Q: How does the starting nanobody sit on its target, an addiction module toxin of the RelE/StbE family?

Target: MIEVKFTRSFKKRSLKLSRRNQQLQKNLAKQLTLFEQDPFHPSLKTHYLEGKRTHQLSIWIQNNLRALCVKRDDYYIFFDLINHDQYYH

Starting binder: QVQLQESGGGLVQAGDSLRLSCAASGRINFLFILGWFRQAPGKEREFVAASFGGDFYADSVKGRFTISRNNAKNTVYLQMNSLKPEDTAVYYCVAKEFSSSLKSFLGGRELYWGQGTQVTVSS

Here is the predicted structure of the unmutated complex.
Amino acid sequence: MIEVKFTRSFKKRSLKLSRRNQQLQKNLAKQLTLFEQDPFHPSLKTHYLEGKRTHQLSIWIQNNLRALCVKRDDYYIFFDLINHDQYYH
Amino acid sequence: QVQLQESGGGLVQAGDSLRLSCAASGRINFLFILGWFRQAPGKEREFVAASFGGDFYADSVKGRFTISRNNAKNTVYLQMNSLKPEDTAVYYCVAKEFSSSLKSFLGGRELYWGQGTQVTVSS
Repeated sequence: MIEVKFTRSFKKRSLKLSRRNQQLQKNLAKQLTLFEQDPFHPSLKTHYLEGKRTHQLSIWIQNNLRALCVKRDDYYIFFDLINHDQYYH
Repeated sequence: QVQLQESGGGLVQAGDSLRLSCAASGRINFLFILGWFRQAPGKEREFVAASFGGDFYADSVKGRFTISRNNAKNTVYLQMNSLKPEDTAVYYCVAKEFSSSLKSFLGGRELYWGQGTQVTVSS
């Protein structure tokens, strides 16, 4: 089982985007639970971002929304929750 | 920082149903695991159910108990059907931020605990 951590920025972004959106709260919690069990489960559509070789992983949440994380020695840390078309800003 | 208040306990007969509620307040949000532990007389506290992303149950209650949560109200519920005398215990609402993993929640470490509500099931 892989340990998962959140940056303050990720938590703040998650709360802001999901305010009054119970379905997003459920989808995000579901995907995070699945990620902890298997980071490369097909339903997560996990892949490394292209171009920059930044070691960032993208996890599908719903629609165009993705969660971004990086791997440390023995945990993953989620640092952003953004739309797919904004990866390269 | 997190406050948990249980309600809904009581005395019922074997085969009856009961619904527990827990209102969470303070620095709590949808990224917290919410759940229930119980402690029978003379026994250690044991895991009953947890809700985050999915619902998880102890084997002894699967099929009889259903956990649910309402994130807008920061409330978690435990629907207990087909109650048995063996379910007699103090039921505790518990919470933990997900960032420490679900496994550490199931182990009972570093949880926020409510005060407990008594459930008594007579023959």

A: In CDR1, binder F30 nestles among target S14, L15, S18, Q25 and L28. In CDR2, F52 rests on target A29 and L32. In CDR3, F98 covers target F6, L32, T33 and E36, while E97 forms a salt bridge with target K11. All structures and binding changes here are computed rather than measured.

Q: Would S100G with E110D likely compromise the binder's hold?

A: Unlikely; the predicted hold tightens, making this mutant the incumbent, the design to build on. Both substitutions lie in CDR3. Serine grazes target V4, glycine also brushes E3 and E36, and position 110 has no stable contact either way. These contacts do not explain the gain.

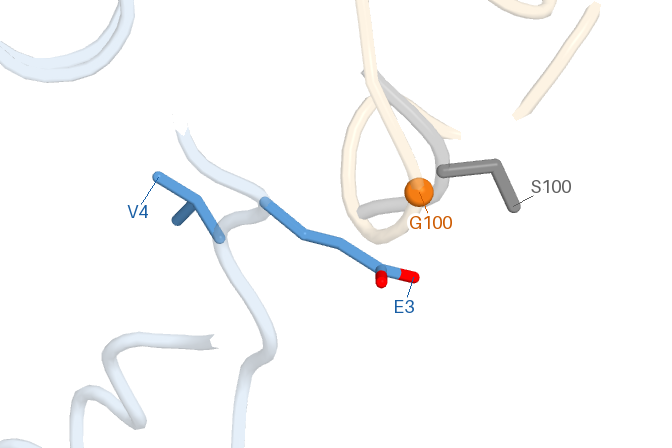
S100G near target E3 and V4, with the old side chain gray, the new orange and target residues blue. Throughout, dashed lines are the polar contacts of just the one model drawn; the description keeps to bonds found in a majority of the models.

Q: Would F98Y with K103R be expected to raise or lower binding?

A: Raise it, most likely, and both carry forward. Tyrosine keeps a ring against target F6 and adds hydrogen bonds to E36 and the L32 backbone. Binder 103 merely trades a glancing contact with target M1 for one with E36. The new hydroxyl is a plausible cause, though it is not isolated.

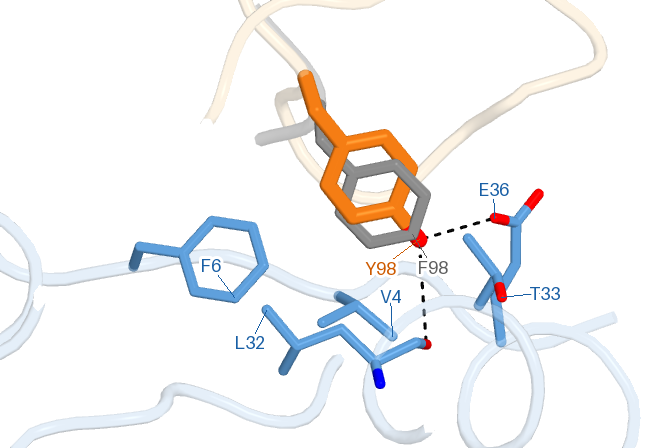
F98Y with target V4, F6, L32, T33 and E36.

Q: What would you expect Y98F with G100S to do to binding strength?

A: Probably weaken it, so the incumbent stays. Phenylalanine still covers the patch but loses the hydrogen bonds to target L32 and E36, while binder 100 remains a light contact. The retained R103 and D110 evidently cannot make up for these reversions.

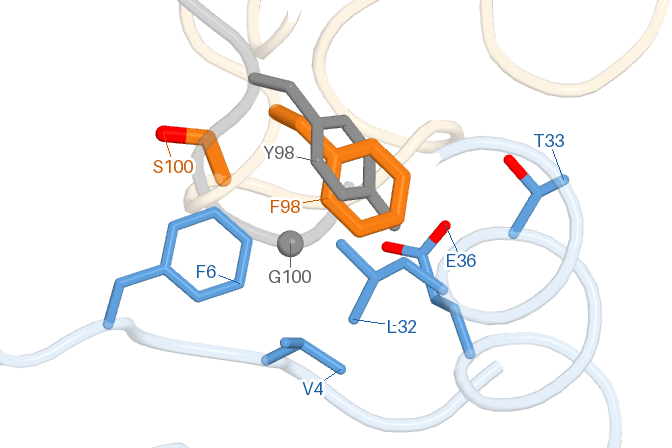
Y98F and G100S with target V4, F6, L32, T33 and E36.

Q: Is L106R an upgrade?

A: No, more of a predicted sidegrade, and it is not kept. Neither side chain at this CDR3 position steadily engages the target, which may be why the charge is tolerated.

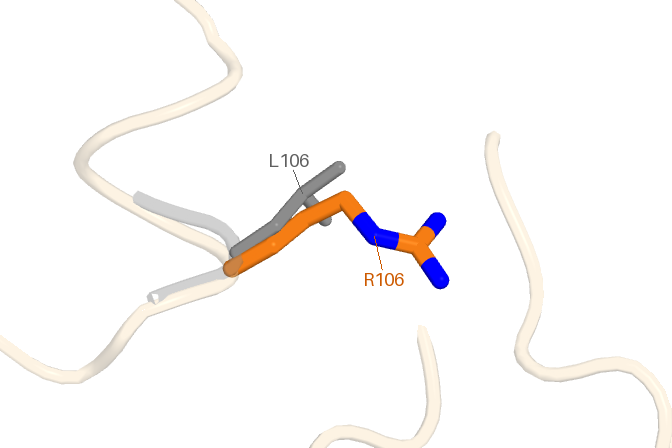
L106R, with no target residue close enough to draw.

Q: What does Y98N with G100L do to binding?

A: It greatly weakens predicted binding. Asparagine hydrogen-bonds to target K11 but surrenders tyrosine's packing and its bonds to L32 and E36. Leucine settles against target V4, F6 and L32, apparently without replacing what the ring supplies.

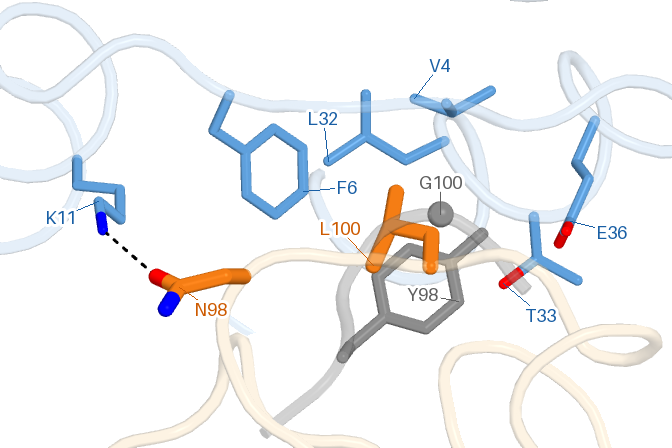
G100L and Y98N with target V4, F6, K11, L32, T33 and E36.

Q: If F52W were made, would you call the result a stronger or weaker binder?

A: Much weaker, by prediction. The incumbent's F52 lies against target A29 and T33; tryptophan lies against A29 and L32, its backbone bonding to T33. Binder Y98 loses its bond to target L32 and its packing on T33, suggesting that the larger ring disturbs its neighbour.

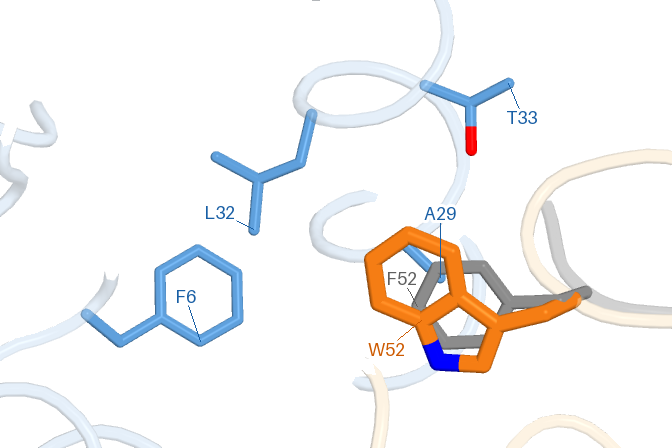
F52W with target F6, A29, L32 and T33.

Q: Would F56L likely compromise the hold?

A: Unlikely; the modelled hold tightens, and this becomes the incumbent. Neither residue at this CDR2 position steadily touches the target, so the effect looks indirect. The backbone of binder G53 gains a hydrogen bond to target T33, and binder Y98 gains packing against target L32 and E36. Meanwhile binder F52, Y98 and L102 stop leaning on target T33.

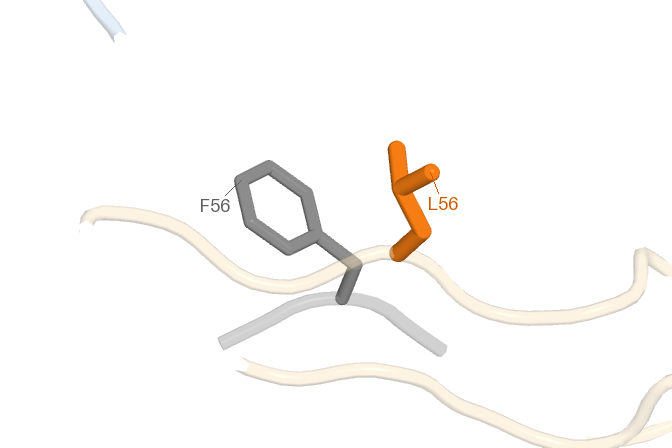
F56L, with no target residue near enough to show.

Q: Relative to the incumbent, would F30Y be expected to raise or lower binding?

A: Lower it, most likely by a lot. Tyrosine keeps most of phenylalanine's packing and adds hydrogen bonds to target S18 and the S14 backbone, so the contacts alone do not explain the loss. Perhaps fitting a hydroxyl here and stripping away its water costs more than those bonds repay.

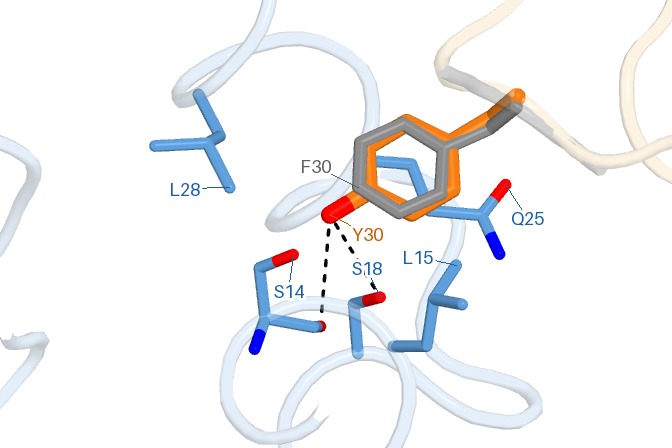
F30Y with target S14, L15, S18, Q25 and L28.

Q: What would you expect from G53A, if anything?

A: Much weaker predicted binding. Alanine contacts target A29 and K30, but glycine's backbone bond to T33 disappears, and binder L31 leaves target L15. Even a methyl group may keep the loop from sitting closely against this helix.

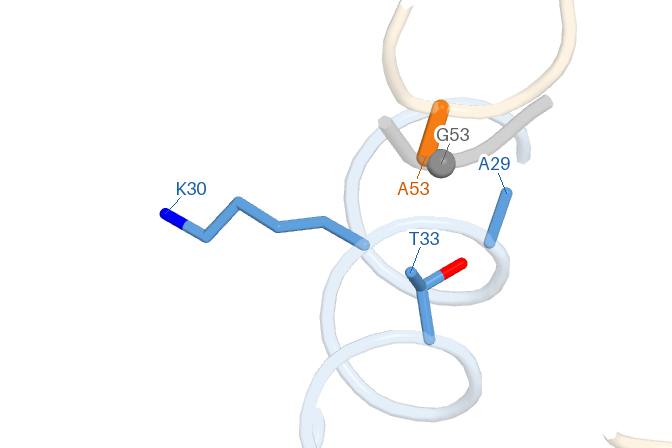
G53A with target A29, K30 and T33.

Q: Is F52V with Y98N an upgrade?

A: No, a large predicted downgrade. Valine meets target T33 instead of A29, while asparagine only skims target F6 and K11, losing tyrosine's hydrogen bonds. Two aromatic rings vanish together, so their shares of the loss cannot be separated.

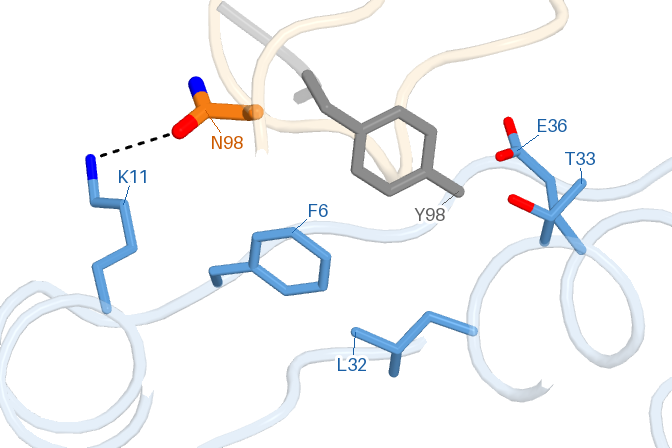
Y98N with target F6, K11, L32, T33 and E36.

Q: What does G100A do to binding?

A: It sharply weakens computed binding. Glycine's light contacts with target V4, F6 and E36 give way to a backbone-to-backbone hydrogen bond with V4, and binder L31 shifts from target L15 to K11. The extra bond may come at the cost of a poorer overall fit.

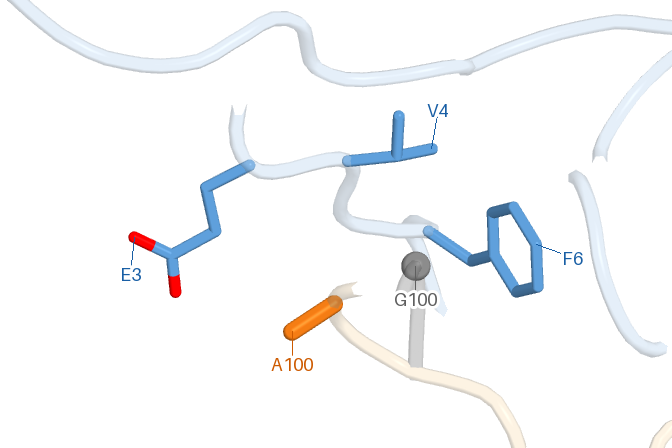
G100A with target E3, V4 and F6.

Q: Would L31D with G100A make a stronger or weaker binder?

A: Far weaker in the prediction, with no reliable placement on the target. Aspartate puts a charge where leucine rests on the hydrophobic target L15, plausibly a poor match. But G100A is harmful alone, so L31D's share is unknown.

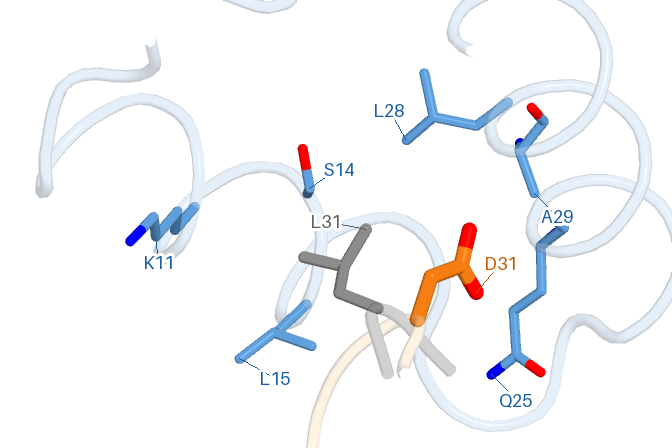
L31D laid onto the earlier design's pose, with target K11, S14, L15, Q25, L28 and A29.

Q: Would F30Q likely compromise the hold?

A: Yes, the predicted hold loosens severely. Glutamine keeps contact with target S18 and Q25, bonding to the latter through its backbone, but loses S14, L15 and L28. Binder N29 and L31 also leave target L15. The two target leucines seem to favor a hydrophobic ring over a polar amide.

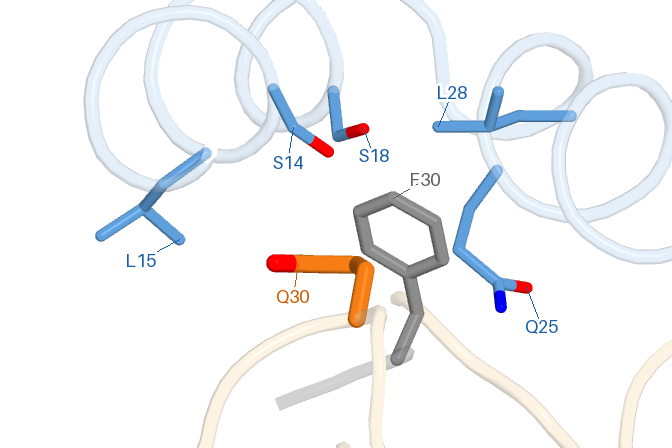
F30Q with target S14, L15, S18, Q25 and L28.

Q: Would G53S be expected to raise or lower binding?

A: Lower it, most likely steeply. In place of glycine's backbone bond, serine hydrogen-bonds to target T33 and the A29 backbone and touches A29 and K30. Yet binder L31 loses its packing on target L15, and binder Y98 its packing on target E36. As with alanine, added bulk may unsettle the wider interface.

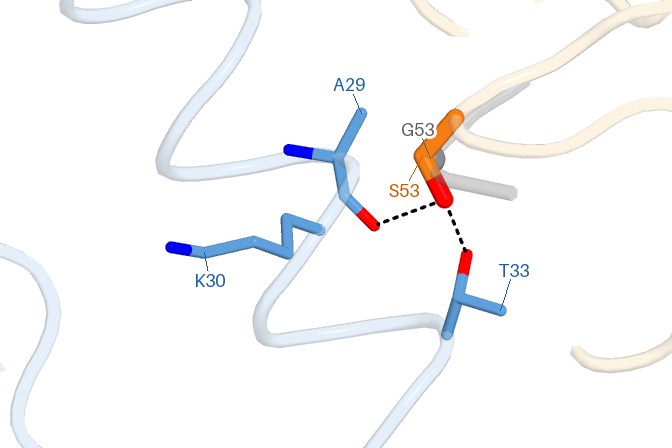
G53S with target A29, K30 and T33.

Q: What would you expect F30T with G53Q to do to binding?

A: Probably weaken it greatly; the modelled pose is too uncertain to assign contacts. The mutant removes the ring against target L15 and L28 and enlarges the glycine beside target T33. Either could be responsible.

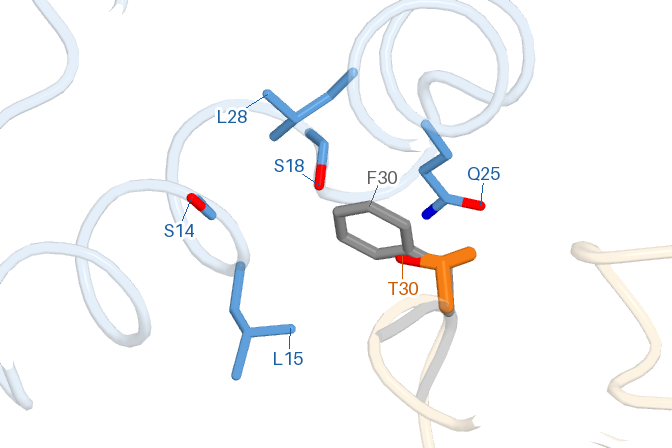
F30T laid onto the earlier design's pose, with target S14, L15, S18, Q25 and L28.

Q: Is L34M with L56F an upgrade?

A: No, a predicted downgrade. Binder 34, in CDR1, makes no lasting contact either way, and the restored F56 just grazes target Q37. The contact shifts seen with F56L reverse, including binder G53's bond to target T33. That points toward position 56, although L34M may contribute.

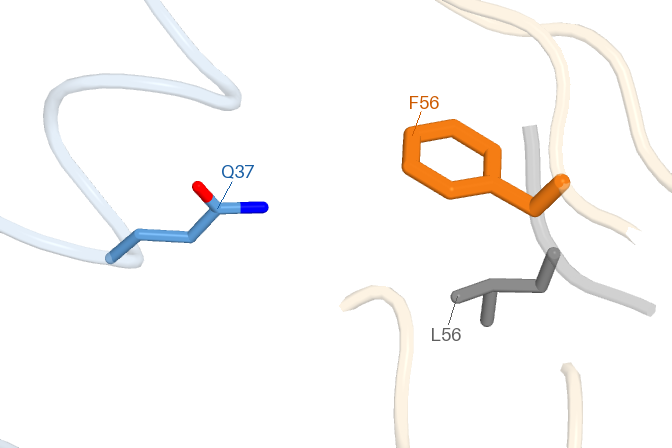
L56F with target Q37.

Q: What does G53L with S99M do to binding?

A: It weakens predicted binding drastically, leaving no trustworthy pose. Binder S99 only brushes target V4 and F6 beforehand, while binder G53 bonds to target T33. Crowding by leucine would fit the other substitutions at 53, but methionine's effect is not isolated.

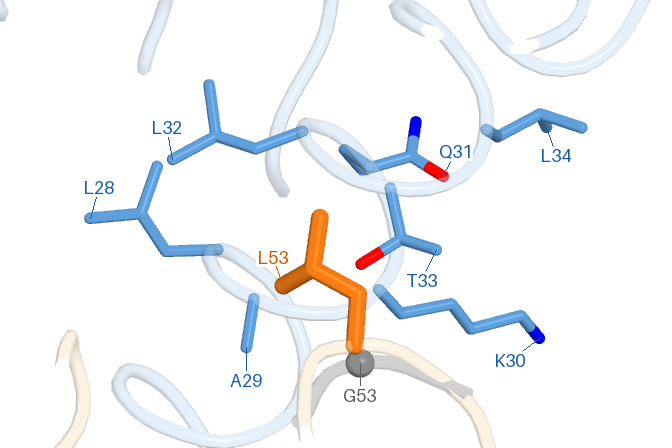
G53L laid onto the earlier design's pose, with target residues L28 through L34.

Q: With Y98K, would you call the binder stronger or weaker?

A: Much weaker, as modelled. Lysine still touches target F6 and forms a salt bridge with E36, but loses the packing and hydrogen bond at L32. Binder L102 also loses its backbone bond to target E36. Charge pairing appears a poor substitute for tyrosine's ring and hydroxyl.

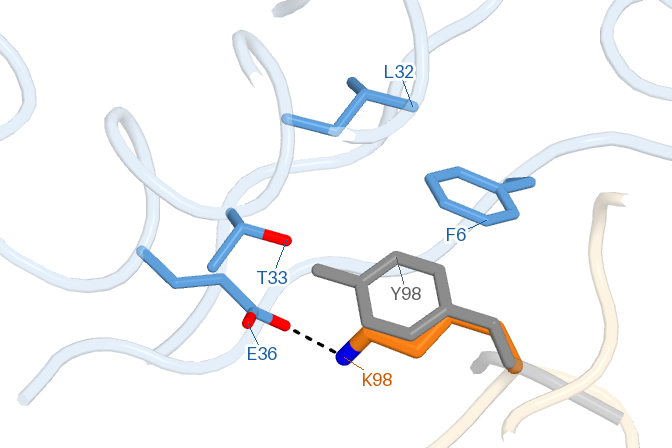
Y98K with target F6, L32, T33 and E36.

Q: Which design comes out best overall?

A: The one carrying F56L, F98Y, S100G, K103R and E110D. It is predicted to bind far better than the start, with a confidently modelled interface.

Its sequence: QVQLQESGGGLVQAGDSLRLSCAASGRINFLFILGWFRQAPGKEREFVAASFGGDLYADSVKGRFTISRNNAKNTVYLQMNSLKPEDTAVYYCVAKEYSGSLRSFLGGRDLYWGQGTQVTVSS

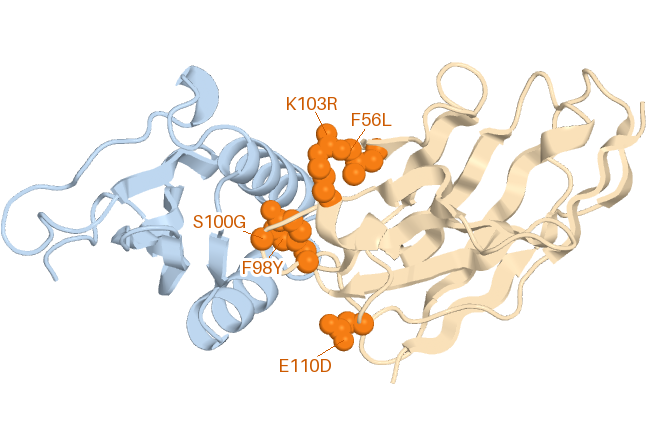
The whole final complex, target pale blue and binder pale orange, with side chains that differ from the start as orange spheres.

Q: What does this target want from a binder?

A: The predictions favor two aromatic anchors: phenylalanine at binder 30, against target L15 and L28, and tyrosine at binder 98, covering target F6 and hydrogen-bonding to L32 and E36. Around them, binder F52 rests on target A29, binder N29 and L31 meet target L15, and binder E97 pairs with target K11, though that salt bridge's worth is untested. They also favor glycine at binder 53 and 100, and leucine over phenylalanine at 56.

They disfavor side chains at binder 53 or 100, polar groups at 30, tryptophan at 52 and losing the ring at 98. An added hydrogen bond or salt bridge is no guarantee of better predicted binding, especially when the surrounding packing shifts.